# Designing a minibinder against endoribonuclease YbeY

This site on endoribonuclease YbeY posed a problem of mixed chemistry: hydrophobic side chains on its strands and a neighboring helix lay among many acidic groups. A binder had to cover the nonpolar surface without stripping water from carboxylates and leaving them unpaired.

Target sequence: MLTETLVEDARWTSVDLPGLAETAAQATLAHLGLDPADWEIAVLGCDDARIAALNADFRDRPQPTNVLSWPAEDRGPRDPGAAPDAPWPGDDPELGDIAIAYDTCAREAGAAGRPLAAHATHLVVHAVLHLLGYDHIRDADAALMQALEVRILCKLGIDDPY

Starting binder, 69 residues: RRPLTEADFYARVVRDAQRLGLAYARRALARGEGITPEHLATFERLVEEGPAGWDASRKFIAREVYRNQ

In silico complex, binder last:
């Protein structure tokens, strides 16, 4: 299994977060030509209070958010718009870790008129791309990352979220 | 096999944060970007302390590693 998911907030069972996260993460790695068997990701399915505490601890921002990611290595490329180098698992198969908050995700999905499962799938794809060194601070990086998200989601049967 | 616990998850993310913080501090020193050798040595000691050093290193890591997220 590529992912190991802790369902801390039981409401995440409504969309089978463990299966959802596994599917999203595998689709992301497969799209990039990576072998899921080489890697491990931990996923925390939580609520707003928990993710706000994590956001405070790691980003000094005590607000809830939809998703947080913690890459195991800095994989970001130096050149804007360049793809990160393919990661090497070496001795440590950890790609990184993800936390996703039910309350914020459900609110966002409702506001956008999207199924919660589709929205959560997009957020996990987004988070896995961050673990792989993709980012959206510089315009060229954002364009690359968004294009990948749309293509991966399309393979999963999910409409373009942008 | 034993299920992932909350404590296991938190320990994983602290370890990753400390590793990335060291990488960023070493890069900043090499580039002359506001990190002195003394600051790096202090940060290295805090990371070697593991969880005991987390509070003292946390603000730097939040600012330099995760501000983009």
């Amino acid at each position: 299994m590529l992912t190991e998911t802790l369902v801390e907030d039981a409401r995440w069972t409504s969309v089978d977060l463990p299966g959802l996260a596994e599917t999203a993460a595998q689709a992301t790695l497969a799209h990039l030509g990576l072998d899921p068997a080489d890697w491990e990701i931990a996923v925390l399915g939580c609520d707003d209070a928990r993710i706000a505490a994590l956001n405070a601890d790691f980003r000094d921002r005590p607000q809830p958010t939809n998703v947080l990611s913690w890459p195991a290595e800095d994989r970001g490329p130096r050149d804007p718009g360049a793809a990160p180098d393919a990661p090497w698992p070496g001795d440590d198969p950890e790609l990184g870790d993800i936390a996703i908050a039910y309350d914020t995700c459900a609110r966002e999905a409702g506001a956008a008129g999207r199924p919660l499962a589709a929205h959560a799938t997009h957020l996990v794809v987004h988070a896995v791309l961050h673990l792989l060194g993709y980012d959206h601070i510089r315009d060229a990086d954002a364009a690359l990352m968004q294009a990948l998200e749309v293509r991966i989601l399309c393979k999963l049967g999910i409409d373009d979220p942008y | 096999r034993r299920p992932l616990t909350e404590a296991d998850f938190y320990a994983r993310v602290v370890r990753d944060a400390q590793r990335l913080g060291l990488a960023y501090a070493r890069r900043a020193l090499a580039r002359g970007e506001g990190i002195t050798p003394e600051h790096l040595a202090t940060f290295e000691r805090l990371v070697e302390e593991g969880p005991a050093g987390w509070d003292a290193s946390r603000k730097f890591i939040a600012r330099e590693v995760y501000r983009n997220q």

All structures and binding effects described here were computed, not measured.

The binder's first helix lay across the site, flanked by contacts from its third helix and terminal loops. Each variant was made from, and compared with, the baseline, meaning the best design up to that point. Residues belong to the binder unless marked as the target's.

## The start of helix 1 and the terminal loops

In the L4N and E6Q variant, predicted recognition of the target was poorer than in the baseline. L4, in the N-terminal loop, had rested against target E4 and L6, with a backbone hydrogen bond to the former; asparagine only grazed target L6. In helix 1, Q6 avoided repulsion from target E8 but gave up the salt bridge to target R50. Either lost interaction could have been responsible.

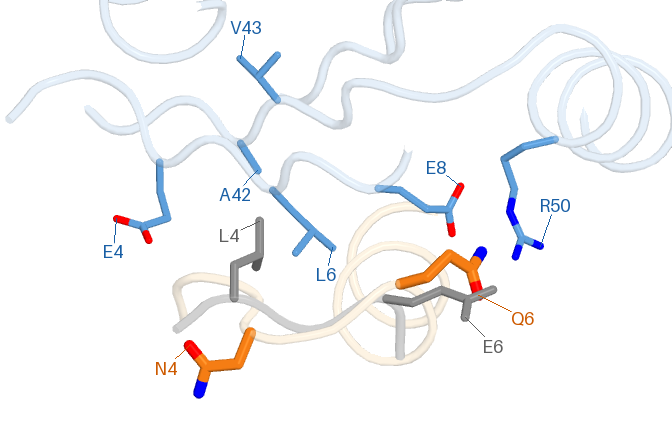
E6Q and L4N near target E4, L6, E8 and R50, with old side chains gray, new ones orange and target residues blue. Each close-up shows one of several predicted models, with close polar atoms joined by dashes; the text follows the consensus of the predictions, so the two can differ.

The thing to know about K59R with N68F is that it left the modelled interaction essentially alone. In helix 3, arginine did not keep the lysine's salt bridge to target D60. In the C-terminal loop, phenylalanine lay against target I137 as asparagine had, so a more hydrophobic partner brought no evident benefit.

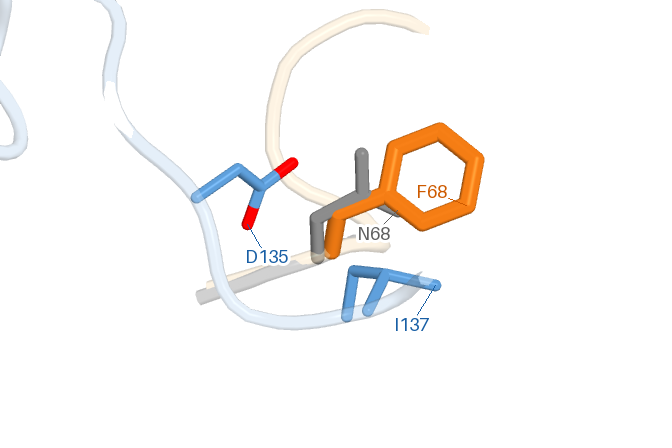
N68F beside target D135 and I137.

Our model estimated that R12M with V13H greatly diminished binding. These helix 1 neighbors had served both chemistries of the site: R12 formed salt bridges with target E94 and D97, while V13 touched target F58, W70 and D97. The variant could not be placed reliably, so its contacts were unknown. Lost charge pairing and crowding of the aromatic rings were both plausible causes.

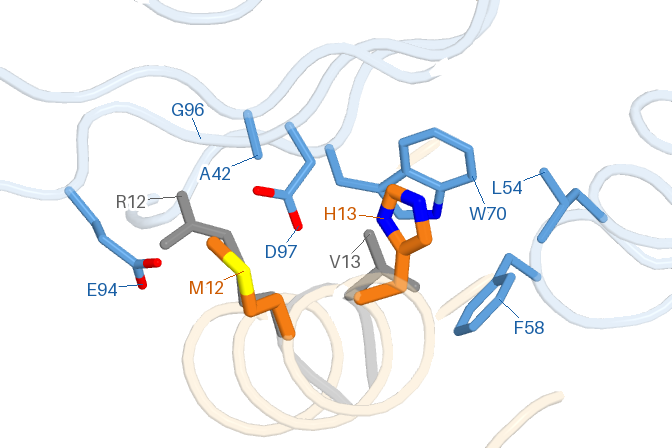
R12M and V13H with target F58, W70, E94 and D97.

Variant E6Y with Q69S gave parity in predicted affinity. Tyrosine traded the salt bridge with target R50 for packing against target L44 and R50. At the C-terminus, the short serine lost the glutamine's hydrogen bond to target R59. A gain and a loss may have cancelled, or neither may have mattered.

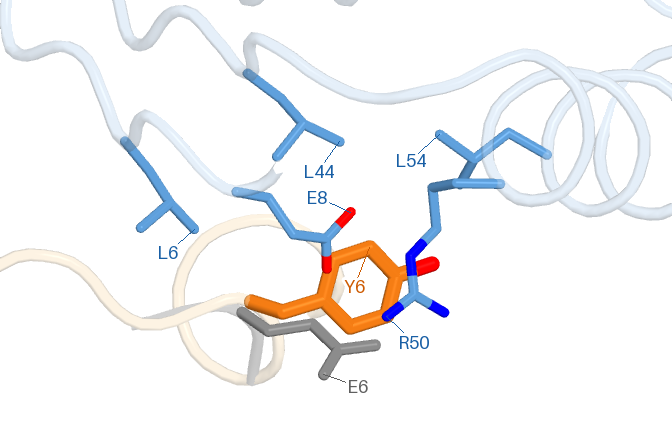
E6Y near target L44, R50 and L54.

Applied to the baseline, E6F with V13A favored binding in the model. F6 lay against target L44 and R50 and also reached target L54, replacing an acid that had sat near target E8. A13 still touched target F58 and W70, but no longer D97. Nearby, F9 gained contact with target A99, and D16 with target P71. Better nonpolar coverage or a closer seating of the helix could explain the gain. Both mutations were carried forward.

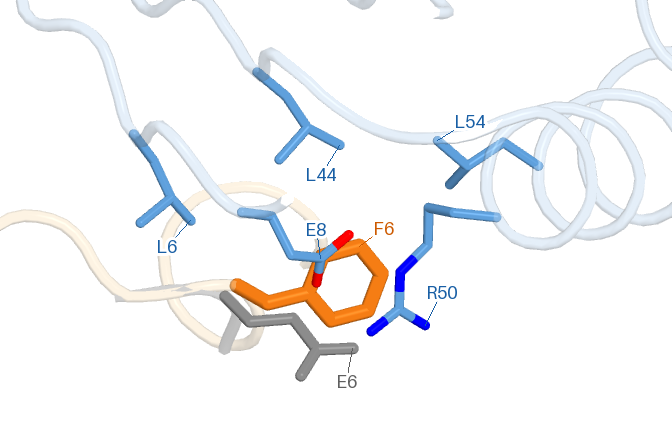
E6F among target E8, L44, R50 and L54.

## The length of helix 1 and its flanking loops

In the A23R and Y66D variant, computed recognition was about equal to that of the baseline. R23 reached from helix 1 to target D74, though without a salt bridge. In the C-terminal loop, D66 lost the tyrosine's contact with target F58, stayed against target R59 and paired with target R61. A62 now touched target F58, perhaps compensating for the missing ring.

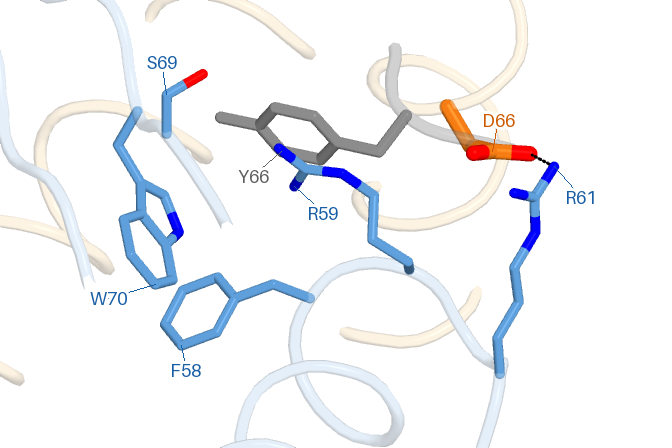
Y66D with target F58, R59 and R61.

The pair A13P and D16H left the predicted interaction much as it was. Proline kept the contacts with target F58 and W70 and added target D97. Histidine replaced an acid close to target E94 and D97 and hydrogen-bonded to the latter. That looked favorable, but F9 lost target A99 and L20 lost target P71. Proline, which strains helices, may have offset a benefit.

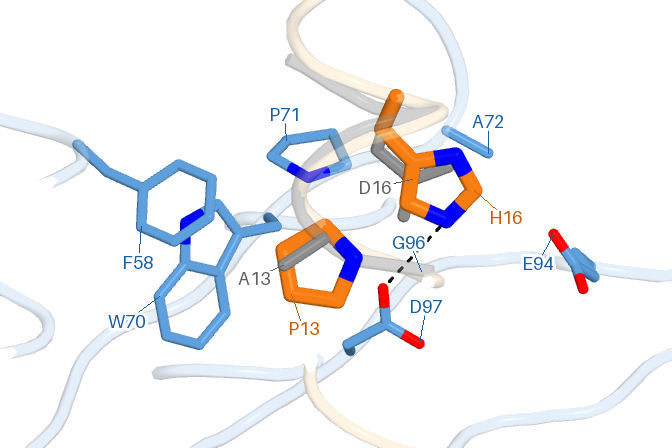
D16H and A13P near target F58, W70, E94 and D97.

The model estimated that T5W with Y66T sharply reduced binding. T5, in the N-terminal loop, had only brushed target L6, while Y66 had leaned on target F58 and R59. No dependable structure of the complex emerged. Since aspartate had been tolerated at position 66, loss of the tyrosine alone seemed an insufficient explanation; the bulky tryptophan or the branched threonine may have fitted poorly.

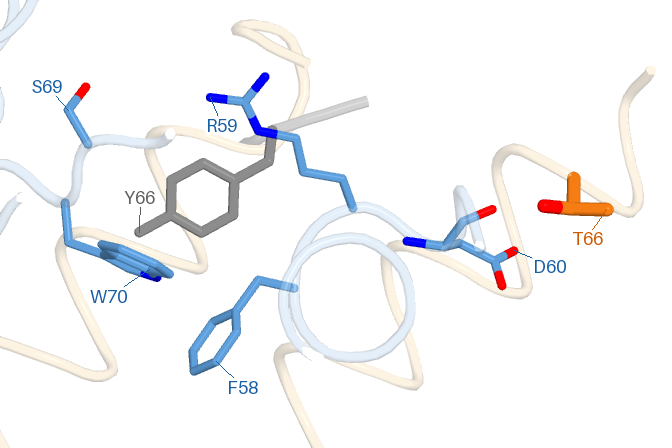
Y66T, laid onto the earlier design's pose, near target F58, R59 and W70.

Variant R12K with A13M led to a loss of predicted affinity. Lysine kept the salt bridges to target E94 and D97 but lacked arginine's packing against target A42 and E94. Methionine added contacts with target L54 and D97, yet F9 came away from target W70 and I98, and L4 from target L6. The longer side chain at position 13 may have propped the helix off the strands, or charge alone may not have sufficed at position 12.

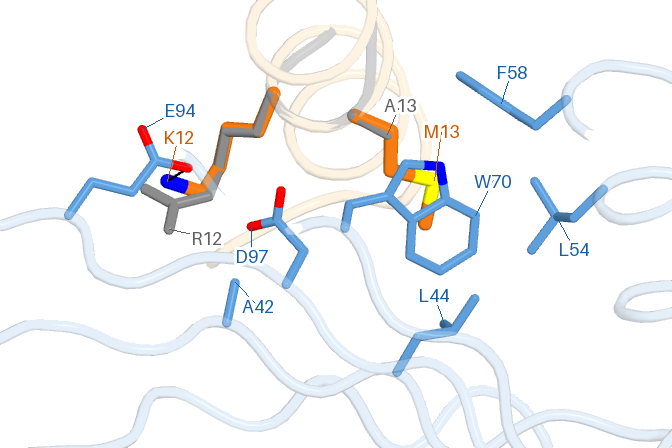
R12K and A13M among target A42, L54, W70, E94 and D97.

Applied to the baseline, V14L with L20A was predicted to be binding-neutral. Although larger than valine, L14 only skimmed target F58. Farther along helix 1, A20 gave up the leucine's contacts with target P71, E73 and D74, and D16 also lost target P71. This suggested that packing against that target loop contributed little.

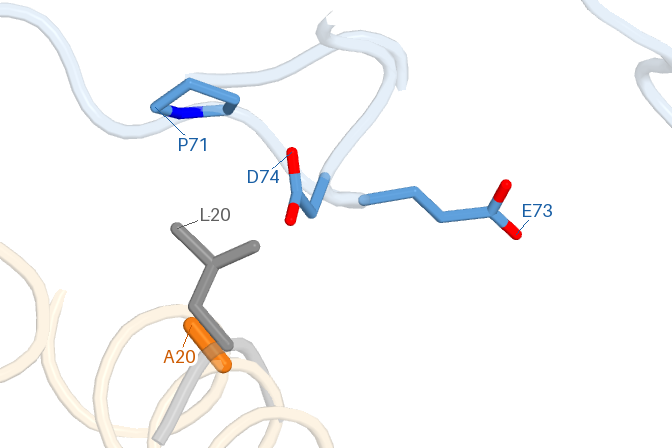
L20A beside target P71, E73 and D74.

In the F6M and A28R variant, modelled recognition roughly matched the baseline. Methionine stayed against target L44 and R50 but did not reach target L54, and position 28 made no lasting contact before or after. A flexible nonpolar chain apparently could stand in for the ring at position 6.

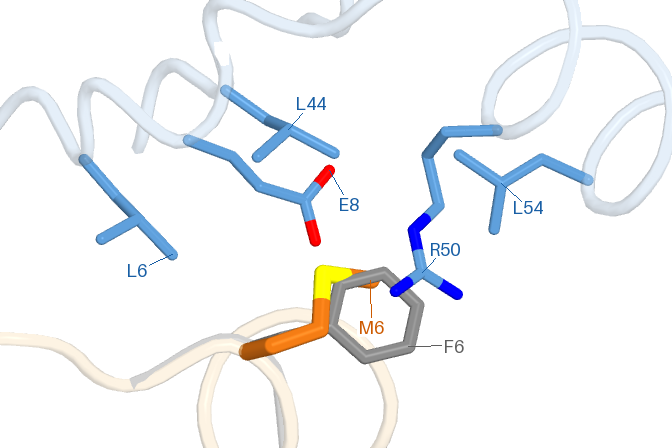
F6M near target L44, R50 and L54.

The point about F9L with R12S is that it severely weakened the predicted interaction. F9 had nestled among target A42, V43, L44, W70, D97, I98 and A99, with R12 pairing with target E94 and D97 one helical turn away. The variant's binding position was uncertain. Leucine probably filled less of that space, and serine could not form salt bridges, but their separate costs were unresolved.

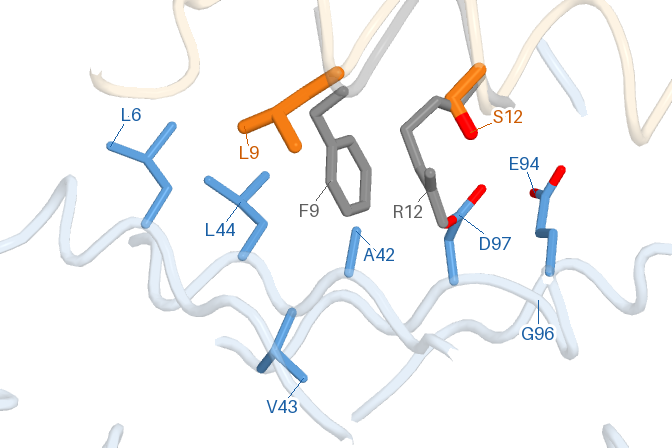
F9L and R12S, laid onto the earlier design's pose, with target A42, L44, E94 and D97.

## Helix 1 and the acidic rim

Our model estimated that Y10R with D16H boosted binding. Y10 had touched target L54 and F58 and hydrogen-bonded to target D57; arginine exchanged these for a salt bridge to that aspartate. H16 replaced a repelling charge with hydrogen bonds to target E94 and D97, while lying against target A72 and G96. New hydrogen bonds also joined R12 to the backbone of target G96, and W54 in helix 3 to target D57.

Both mutations plausibly suited the acidic surface, and both entered the baseline. Because D16H had brought no net gain alongside A13P, it could not be given the credit alone.

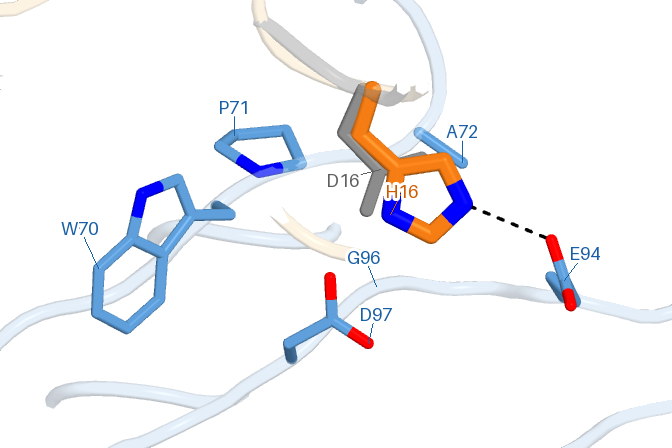
D16H among target A72, E94, G96 and D97.

Variant R19Q with E49A produced a gain in predicted affinity. In helix 1, Q19 lost the arginine's salt bridge to target D92 and made only glancing contact with target A72. Position 49, in helix 2, had no stable target contact in either form, and Y66 slipped off target F58. The contacts did not explain the improvement. Both mutations were kept.

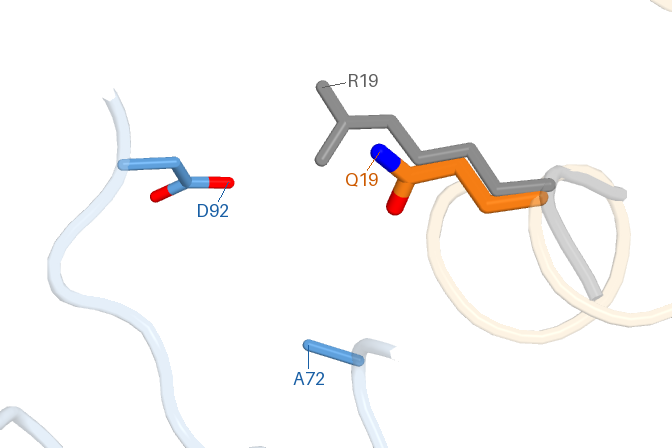
R19Q near target A72 and D92.

Applied to this baseline, H16W with Y66N disfavored computed binding. Tryptophan reached target W70 and kept the hydrogen bond to target D97, but lost the one to target E94. R12 lost its packing against target E94 and its bond to target G96, and R15 switched its salt bridge from target E94 to D92. The large ring may have disturbed this polar network, although N66 also lost contact with target R59.

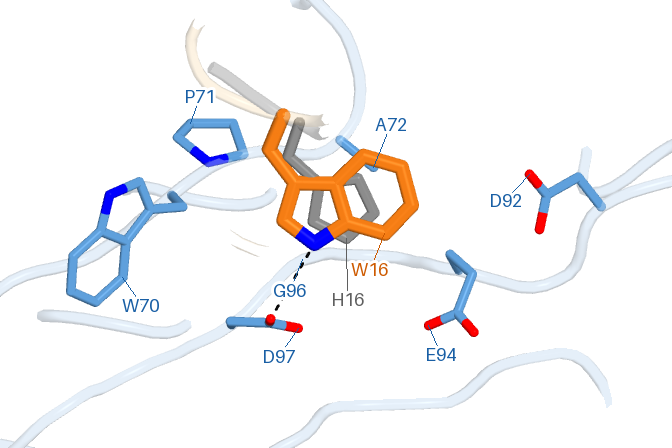
H16W with target W70, D92, E94, G96 and D97.

In the R27E and D55E variant, predicted recognition was level with the baseline. Reversing the charge at position 27, late in helix 1, exchanged a salt bridge with target D74 for one with target R78. This target loop thus seemed to offer a partner for either charge. Position 55, in helix 3, had no persistent contact with either acid in place.

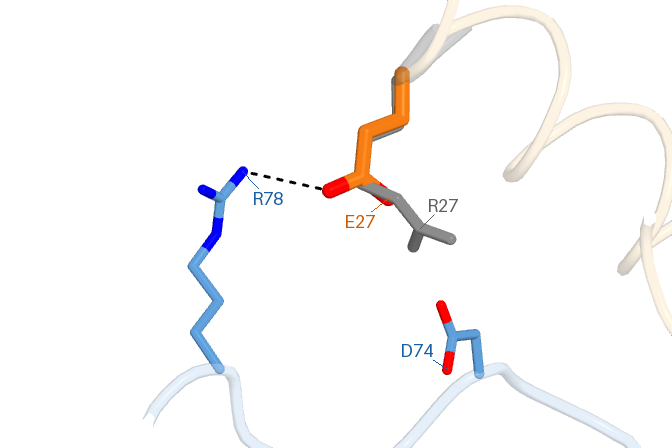
R27E with target D74 and R78.

Together, A11E and L20M left the modelled interaction about the same. Position 11 did not engage the target before or after. M20 kept the leucine's contacts with target P71 and E73 and added target D74, which Y24 in turn lost. Packing along this edge appeared merely to have been redistributed.

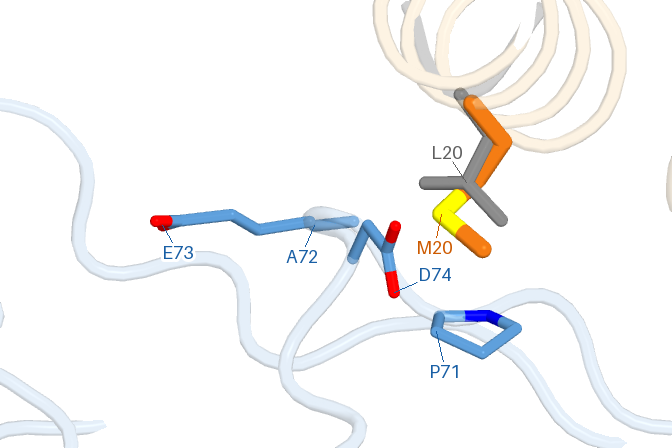
L20M beside target P71, E73 and D74.

## The whole interface

The best design carried E6F, Y10R, V13A, D16H, R19Q and E49A. It was predicted to bind far better than the starting binder, and its interface was modelled with confidence.

Final sequence: RRPLTFADFRARAVRHAQQLGLAYARRALARGEGITPEHLATFERLVEAGPAGWDASRKFIAREVYRNQ

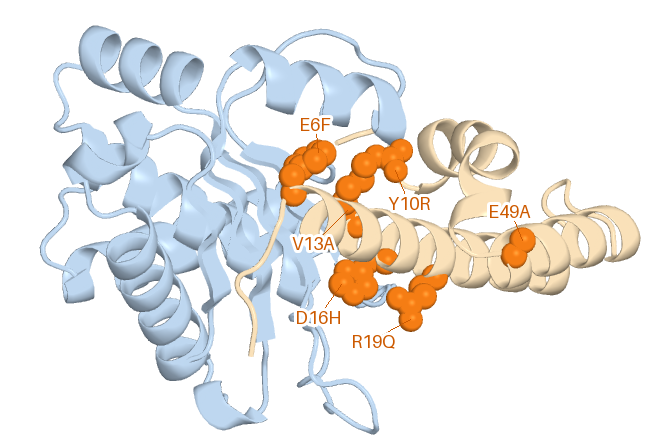
The final complex, with the target pale blue, the binder pale orange and side chains that differ from the start as orange spheres.

The predictions favored an interface carried by helix 1, although paired mutations made each position's preference an inference. On the nonpolar side, they favored F9 against the target's strands, phenylalanine or methionine at position 6 beside target L44, and a compact residue such as alanine at position 13 against target F58 and W70, with L4 covering target L6. Toward the acids, they favored R10 opposite target D57, R12 bridging target E94 and D97, and a modestly sized hydrogen-bond donor such as histidine at position 16.

Positions 20, 23, 27, 59 and 68 tolerated the changes tried, and the salt bridge from position 19 was dispensable. Predicted binding fell in variants that replaced L4, F9 or R12, or that put bulky side chains at positions 5, 13 or 16. It also fell in those with threonine or asparagine at position 66. Extra contacts were no advantage in the model when they came at the expense of those made by F9 and R12.